# Fitting an antibody to a tetratricopeptide repeat protein

Let's begin with a phenylalanine. It sits on a helix, right beside an arginine, in a tetratricopeptide repeat protein from Gammaproteobacteria, and that protein is our target.

Here is its sequence: MDTIIKQAIELRKEAKYQESRDLLATLLDDEKYAAKAHLHIAWSYDNQGKEQQAIEHYVLSLSGVLSSVERFDALFGLASTYRSLGLYAEALSYFEQTK

And here is our starting antibody Fv: VH: EVQLVESGGGLVQPGGSLRLSCAASGFISDLSLSHWVRQAPGKGLEWIGEIDVLSGYTNVHEKFKDRFTISVDKAKNSAYLQMNSLRAEDTAVYYCTRFYLDLTSLGLAEVWGQGTLVTVSS VL: DIQLTQSPSSLSASVGDRVTITCRASESISSELLNYLQWYQQKPGKAPKLLIYAASILQSGVPSRFSGSGSGTDFTLTISSLQPEDFATYYCQQLYSIPTFGQGTKLEIK

Folding the sequences together gives this model.
Amino acid sequence: MDTIIKQAIELRKEAKYQESRDLLATLLDDEKYAAKAHLHIAWSYDNQGKEQQAIEHYVLSLSGVLSSVERFDALFGLASTYRSLGLYAEALSYFEQTK
Amino acid sequence: EVQLVESGGGLVQPGGSLRLSCAASGFISDLSLSHWVRQAPGKGLEWIGEIDVLSGYTNVHEKFKDRFTISVDKAKNSAYLQMNSLRAEDTAVYYCTRFYLDLTSLGLAEVWGQGTLVTVSS
Amino acid sequence: DIQLTQSPSSLSASVGDRVTITCRASESISSELLNYLQWYQQKPGKAPKLLIYAASILQSGVPSRFSGSGSGTDFTLTISSLQPEDFATYYCQQLYSIPTFGQGTKLEIK
Repeated sequence: MDTIIKQAIELRKEAKYQESRDLLATLLDDEKYAAKAHLHIAWSYDNQGKEQQAIEHYVLSLSGVLSSVERFDALFGLASTYRSLGLYAEALSYFEQTK
Repeated sequence: EVQLVESGGGLVQPGGSLRLSCAASGFISDLSLSHWVRQAPGKGLEWIGEIDVLSGYTNVHEKFKDRFTISVDKAKNSAYLQMNSLRAEDTAVYYCTRFYLDLTSLGLAEVWGQGTLVTVSS
Repeated sequence: DIQLTQSPSSLSASVGDRVTITCRASESISSELLNYLQWYQQKPGKAPKLLIYAASILQSGVPSRFSGSGSGTDFTLTISSLQPEDFATYYCQQLYSIPTFGQGTKLEIK
């Protein structure tokens, strides 16, 4: 199980994001590792700038069993990613108002 | 504004039990951590434990595991500290906290209650 | 448990002074991504207040005269120009493992 996560991290570092997520997806039915897998999937989407998908996986990660470090990482990642998405949504709303 | 209010403190005899409550008001996402921290008179801060509000997963310091239990009631937006087999050295102000994503600042925030005093004395 | 040792244990300073408080961890509390250290301020009779998370990020509403730095085992809280309201006790806390607090640093008026 830790081997799968290590491989997924290496794939993400090589910018092979979908391959990394496909590997992590094999852990989602394992109660022990599902939350950790979601966290790494969120990081993969975050690295691609896919904020909405990252947020969904941060939330799924926080719904499961995480270590204290992993939980802080998930909250920090969610905050950072929401800030990016929030700013984008705010800018779009501003343009709609000024048309 | 987010606020926490502790209750349930008081005077108790050694060996007794107390249940502390921590009610949150204002909006806080269930994607938050609730902590319990205590401070003996004139002393520093001592972490007791935490609970993930959404999942219910707890992490309690080994020092307290056999006597203290943390729980949450999401419907009431409240956290609880059950304290059993109390000793004189448990005399302290007990604080609850919430560590959460603040949607106003889009950053992490932590709010503390005012604290509730527990005195364990014969 | 990871021990946090603050230096100094107490400090006298005047309004306008630059103040530095250190926190040393018994083992690294950093990952490749983050520093798992928080700074708190506590005034007498009041609950602690979070100042800084992730070693260097100010919580919203904290004055910019507060700053944090460091990584690994050595961390610093700096107040660039001390104000009357800054006289308090300061605590560091690590979240890398089971959370622990430093013993505190009391900052007093000279």

Every structure and binding effect you will meet is computed, not measured. H: and L: mark the antibody's heavy and light chains, each numbered sequentially; residues without a prefix are the target's. We compare each mutant with the template, our best design so far.

## 1. L:p.Tyr53Arg/L:p.Tyr96Arg

We start by replacing two tyrosines with arginine. Framework residue L:Tyr53 rests against Phe76, while L:Tyr96 only grazes Val69.

For predicted binding, this pair is very harmful. No reliable complex emerges. Placing charges beside hydrophobic residues may be costly, but we cannot tell which arginine matters.

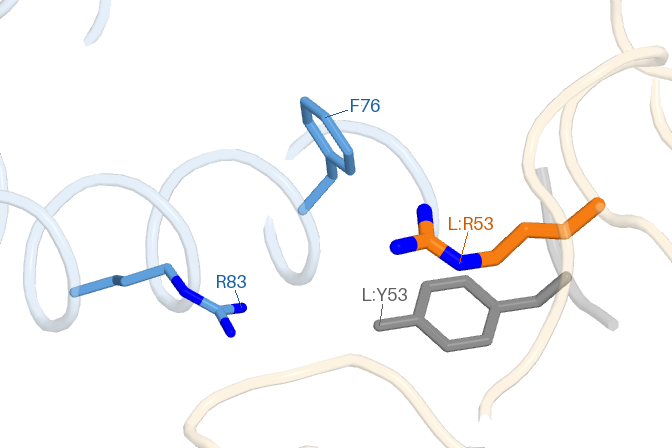
L:p.Tyr53Arg near Phe76 and Arg83, with the old side chain gray, the new one orange and the target's residues blue. Throughout, dashed lines are the polar contacts of just the one model drawn; the description keeps to bonds found in a majority of the models.

## 2. H:p.Asn59Leu/L:p.Tyr36Asp

H:Asn59 just brushes Ser68. L:Tyr36, in CDR-L1, lies against Val69, Phe72 and Asp73, and hydrogen-bonds to that aspartate.

The mutant is predicted to bind far worse. Again we have no trustworthy pose. One suspect is L:Asp36, whose negative charge could repel Asp73.

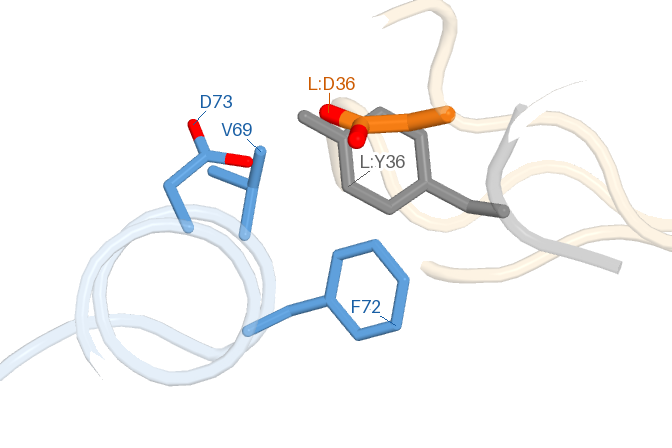
L:p.Tyr36Asp beside Val69, Phe72 and Asp73.

## 3. H:p.Leu33Ile/H:p.Asp52Ser

Now we turn to Arg71. Both H:Leu33 and H:Asp52 press against it, and the aspartate makes a salt bridge with it.

Against the template, the prediction is far better, so we carry both mutations forward. H:Ile33 touches Arg71 and Leu75, while H:Ser52 only skims Leu62 and Arg71. Look at the neighbours, though: H:Glu50 takes over the salt bridge, the backbone of H:Tyr57 hydrogen-bonds to Arg71, and H:Ser55 meets Ser63. Together, the mutations may let the arginine settle among better-placed partners.

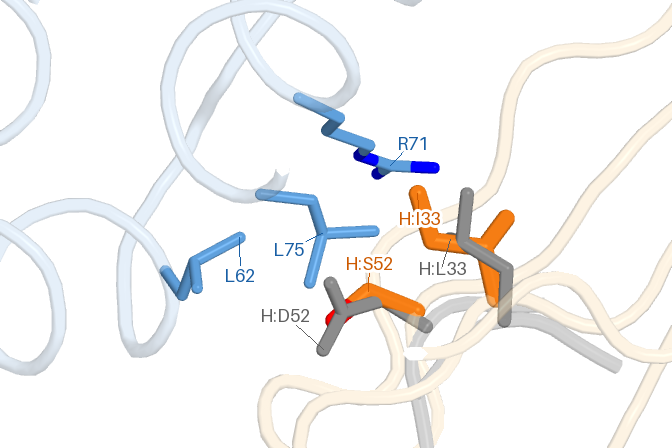
H:p.Leu33Ile/H:p.Asp52Ser with Leu62, Arg71 and Leu75.

## 4. H:p.Asn59Leu/L:p.Leu33Gly

In this template, H:Asn59 lightly touches Leu66, Ser67, Ser68 and Arg71. L:Leu33 has no stable contact.

In the model, this mutant outperforms the template and replaces it. H:Leu59 fits against Ser67, Ser68 and Arg71, while L:Gly33 makes no steady contact. Firmer packing by leucine is a plausible reason, though glycine could help indirectly. The result also points toward L:Asp36 as the trouble in mutant 2.

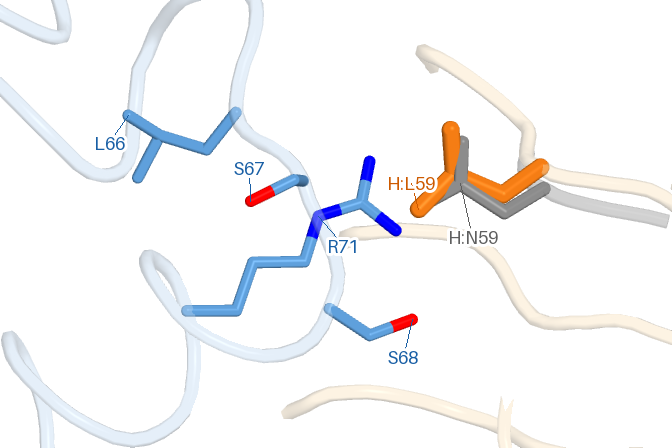
H:p.Asn59Leu alongside Leu66, Ser67, Ser68 and Arg71.

## 5. H:p.Leu106Arg/H:p.Leu108Tyr

Over in CDR-H3, H:Leu106 leans on Tyr82 and Arg83, hydrogen-bonding to the latter through its backbone. H:Leu108 covers Phe72, Leu75 and Phe76.

These mutations do great harm to predicted binding. The model cannot place the antibody with confidence. The new arginine may repel Arg83, and tyrosine may crowd the hydrophobic patch.

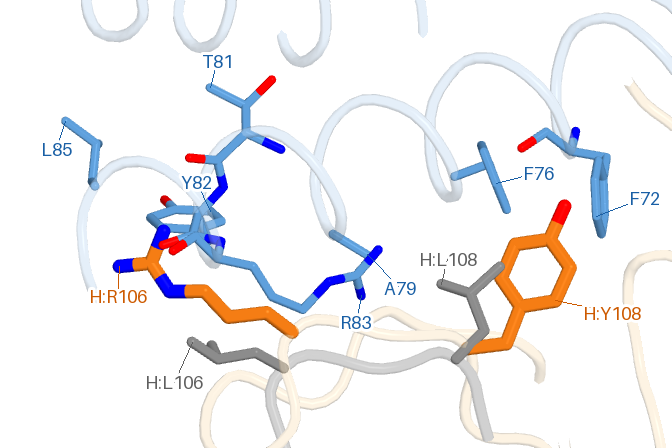
H:p.Leu106Arg/H:p.Leu108Tyr laid onto the template's pose, near Phe72, Phe76, Tyr82 and Arg83.

## 6. L:p.Leu34Pro/L:p.Tyr36Trp

Back in CDR-L1, L:Leu34 spans Phe72 and Phe76. L:Tyr36 still meets Val69, Phe72 and Asp73.

We expect this mutant to bind far worse. L:Pro34 touches only Phe76. L:Trp36 keeps the hydrogen bond to Asp73 and contacts both phenylalanines, but leaves Val69. The heavy chain's contacts shift too, with H:Ser52 losing a hydrogen bond to the Leu62 backbone. Perhaps the larger ring nudges the whole interface.

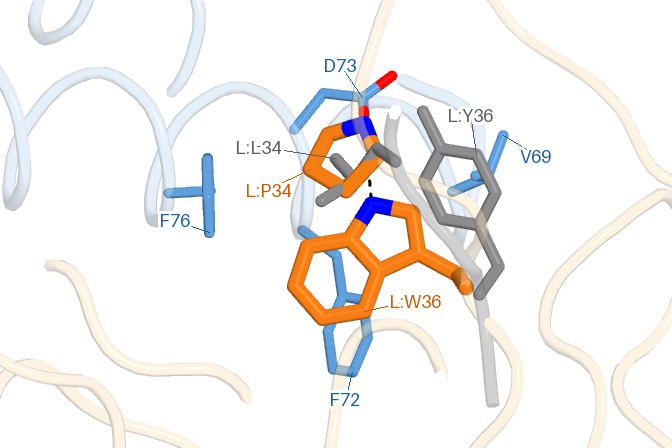
L:p.Leu34Pro/L:p.Tyr36Trp with Val69, Phe72, Asp73 and Phe76.

## 7. H:p.Leu31Met/H:p.Ile33Tyr

Next comes CDR-H1, where H:Leu31 sits against Val59 and Leu62, and H:Ile33 against Arg71.

The computed result is far worse than the template's. Yet both residues reach further: H:Met31 adds Leu78, and H:Tyr33 adds Leu62 and Leu75. Meanwhile H:Glu50 loses its packing against Ser68, H:Tyr57 leaves Gly64, and H:Ser52 loses its hydrogen bond. The extra bulk may displace CDR-H2, so touching more need not mean fitting better.

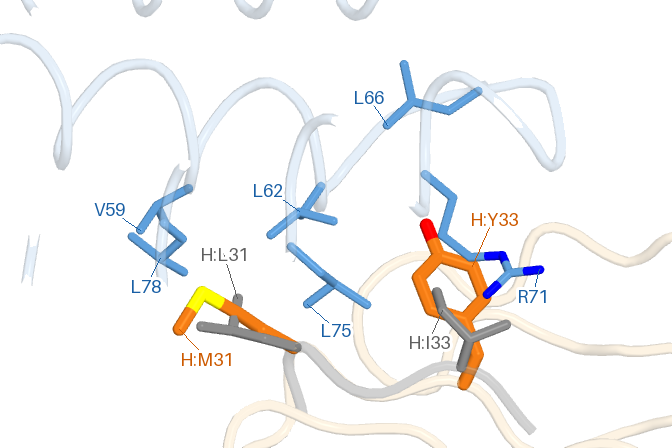
H:p.Leu31Met/H:p.Ile33Tyr among Val59, Leu62, Arg71, Leu75 and Leu78.

## 8. L:p.Tyr36Trp/L:p.Pro99Ser

Here tryptophan again replaces the tyrosine over Val69, Phe72 and Asp73. Serine replaces L:Pro99, which rests on Ser68.

This mutant falls far short of the template in the prediction. It has no dependable pose. Tryptophan is the common factor with mutant 6, although losing proline's rigidity could also hurt.

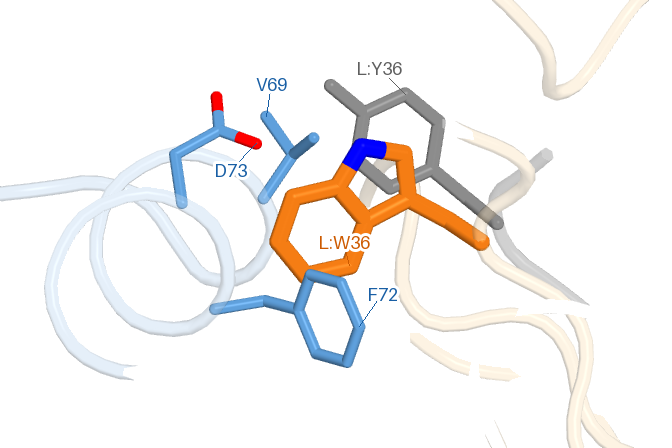
L:p.Tyr36Trp laid onto the template's pose, beside Val69, Phe72 and Asp73.

## 9. L:p.Leu34Pro/L:p.Ile98Gly

We revisit L:Leu34, on Phe72 and Phe76, this time with L:Ile98, which makes no lasting contact.

For modelled binding, the pair is beneficial, and this becomes our template. L:Pro34 now touches both phenylalanines; L:Gly98 has no steady partner. The contacts don't explain the gain, though either mutation could reshape its loop. Proline can evidently be accommodated, which strengthens the case against tryptophan in mutant 6.

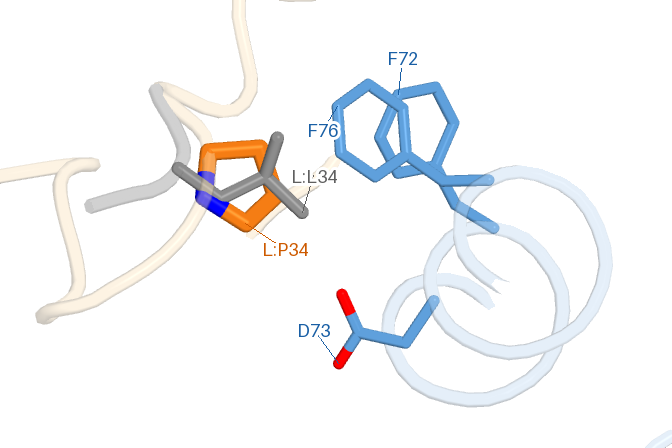
L:p.Leu34Pro near Phe72, Asp73 and Phe76.

## 10. H:p.Tyr57Asn/L:p.Tyr36Ala

H:Tyr57 lies along Gly64 and Val65, and hydrogen-bonds to Glu31 and, through its backbone, Arg71. We replace it together with L:Tyr36, the partner of Val69, Phe72 and Asp73.

Predicted binding is about equal, so the template stays. H:Asn57 keeps the Arg71 bond and adds one to the Gly64 backbone. L:Ala36 retains only Phe72, while L:Glu32 picks up Ile9, Trp43 and a salt bridge with Arg12. These gains may offset the missing rings.

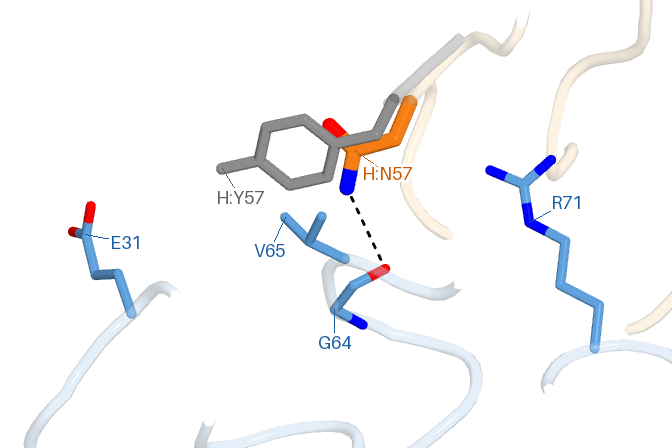
H:p.Tyr57Asn with Glu31, Gly64, Val65 and Arg71.

## 11. H:p.Asp30Gly/L:p.Tyr36Glu

H:Asp30 has no stable contact, whereas L:Tyr36 donates that hydrogen bond to Asp73.

Compared with the template, the prediction is worse. H:Gly30 finds no partner. L:Glu36 still touches Val69 and Phe72, but brings a negative charge close to Asp73, and several heavy-chain contacts disappear. Repulsion is a likely contributor, as with aspartate.

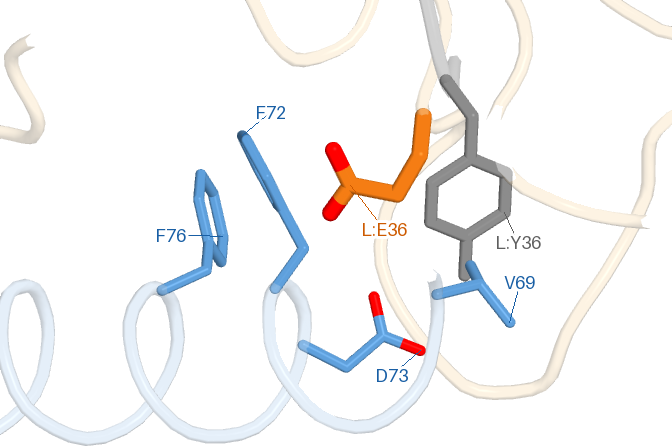
L:p.Tyr36Glu near Val69, Phe72, Asp73 and Phe76.

## 12. H:p.Ser55Asp/L:p.Tyr36Lys

What about a positive charge where L:Tyr36 meets Asp73? It comes with aspartate in place of H:Ser55, which nestles against Ser63 and Gly64.

The mutant badly underperforms the template in the model. L:Lys36 does form a salt bridge with Asp73, and H:Asp55 hydrogen-bonds to the Gly64 backbone. But H:Leu108 leaves Phe72, and H:Tyr57 leaves Gly64. Burying either new charge may cost more than its bond repays.

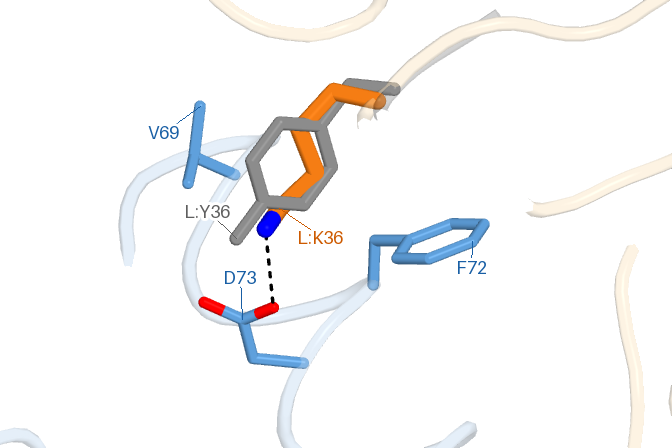
L:p.Tyr36Lys beside Val69, Phe72 and Asp73.

## 13. H:p.Tyr57Asn/L:p.Asn35Asp

We again remove the H:Tyr57 ring from Glu31, Gly64 and Val65. We also change L:Asn35, which has no steady contact.

For predicted binding, this is inconsequential. H:Asn57 bonds to Gly64 and Arg71 as in mutant 10, and L:Asp35 stays uninvolved. The ring looks dispensable.

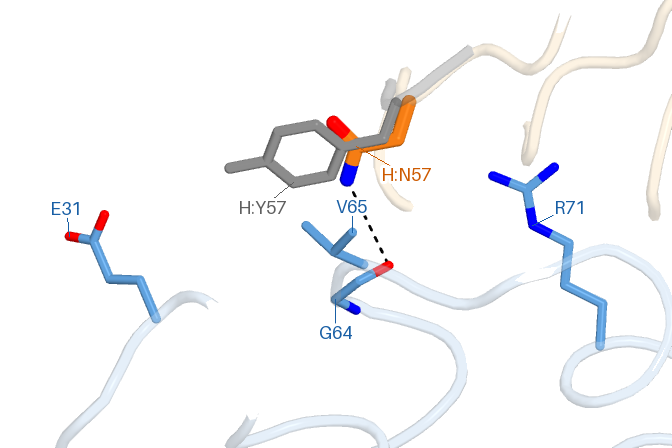
H:p.Tyr57Asn near Glu31, Gly64, Val65 and Arg71.

## 14. L:p.Asn35Asp/L:p.Tyr36Ala

Now we change two neighbours: the unengaged L:Asn35, and L:Tyr36 with its contacts to Val69, Phe72 and Asp73.

We expect binding much like the template's. L:Asp35 grazes Phe72, L:Ala36 rests on it, and L:Glu32 again reaches Ile9 and Trp43. The bond to Asp73 seems optional, so charge or bulk better explains the earlier losses involving this position.

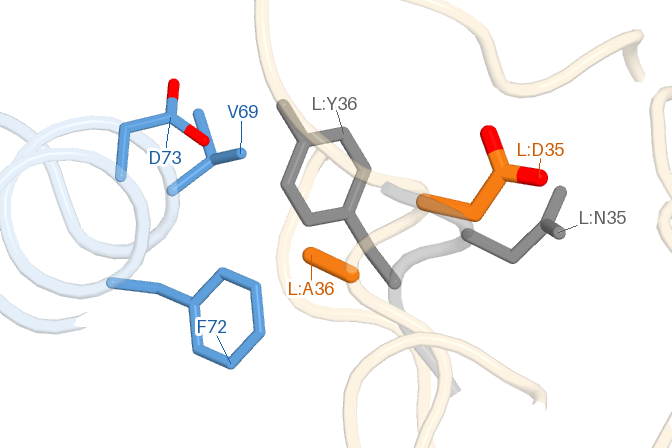
L:p.Asn35Asp/L:p.Tyr36Ala with Val69, Phe72 and Asp73.

## 15. H:p.Tyr57Asn/H:p.Tyr100Phe

H:Tyr57, which meets Glu31, Gly64, Val65 and Arg71, changes alongside H:Tyr100, which has no stable contact.

The prediction is equivalent to the template's, which we keep. H:Phe100 stays unengaged, and H:Asn57 retains only the backbone bond to Arg71. That bond needs no particular side chain, which may explain the tolerance.

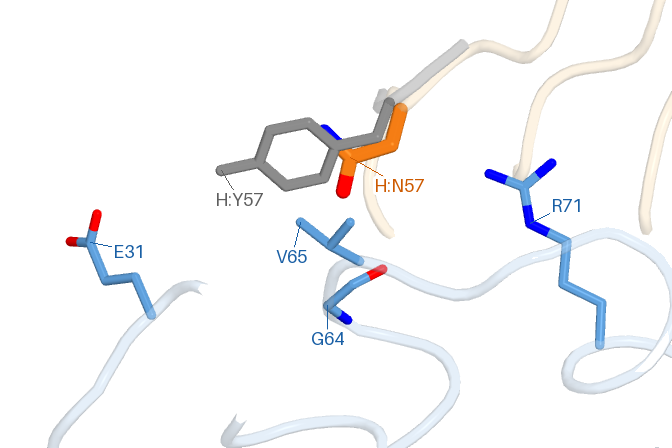
H:p.Tyr57Asn shown with Glu31, Gly64, Val65 and Arg71.

## What this target wants

Our best design is mutant 9, which also carries the mutations of mutants 3 and 4. Its modelled interface is confident, and its predicted binding is far better than at the start.

Here is its sequence: VH: EVQLVESGGGLVQPGGSLRLSCAASGFISDLSISHWVRQAPGKGLEWIGEISVLSGYTLVHEKFKDRFTISVDKAKNSAYLQMNSLRAEDTAVYYCTRFYLDLTSLGLAEVWGQGTLVTVSS VL: DIQLTQSPSSLSASVGDRVTITCRASESISSEGPNYLQWYQQKPGKAPKLLIYAASILQSGVPSRFSGSGSGTDFTLTISSLQPEDFATYYCQQLYSGPTFGQGTKLEIK

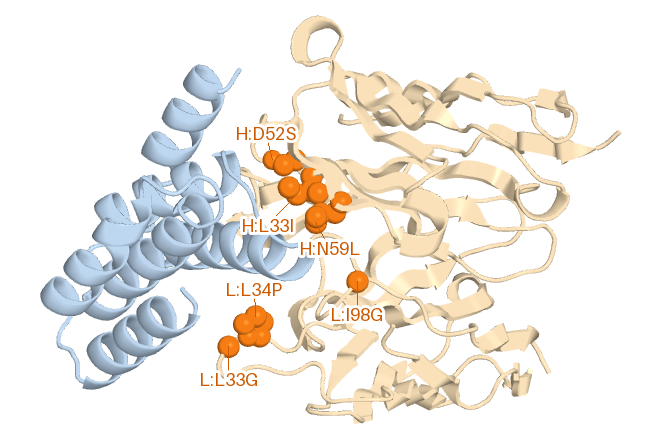
The whole final complex, with the target pale blue, the antibody pale orange and side chains that differ from the start as orange spheres.

So what should you take away? The predictions favor hydrophobic cover for Phe72, Leu75 and Phe76, supplied here by H:Phe99, H:Leu108, L:Pro34, L:Tyr53, L:Ile57 and L:Leu95. Leucines extend that cover: H:Leu31 to Val59 and Leu62, and H:Leu101 and H:Leu106 toward Tyr82.

Around Arg71, they favor a salt bridge from H:Glu50, a small H:Ser52, aliphatic packing from H:Ile33 and H:Leu59, and a backbone hydrogen bond from H:Tyr57, where asparagine serves about equally. Facing Asp73, they accept L:Tyr36 or a small, neutral alanine.

They disfavor tryptophan or either charge in place of L:Tyr36, extra bulk in CDR-H1, and arginines beside the hydrophobic patch or Arg83. Because every mutation came with a partner, each single-position preference remains an inference.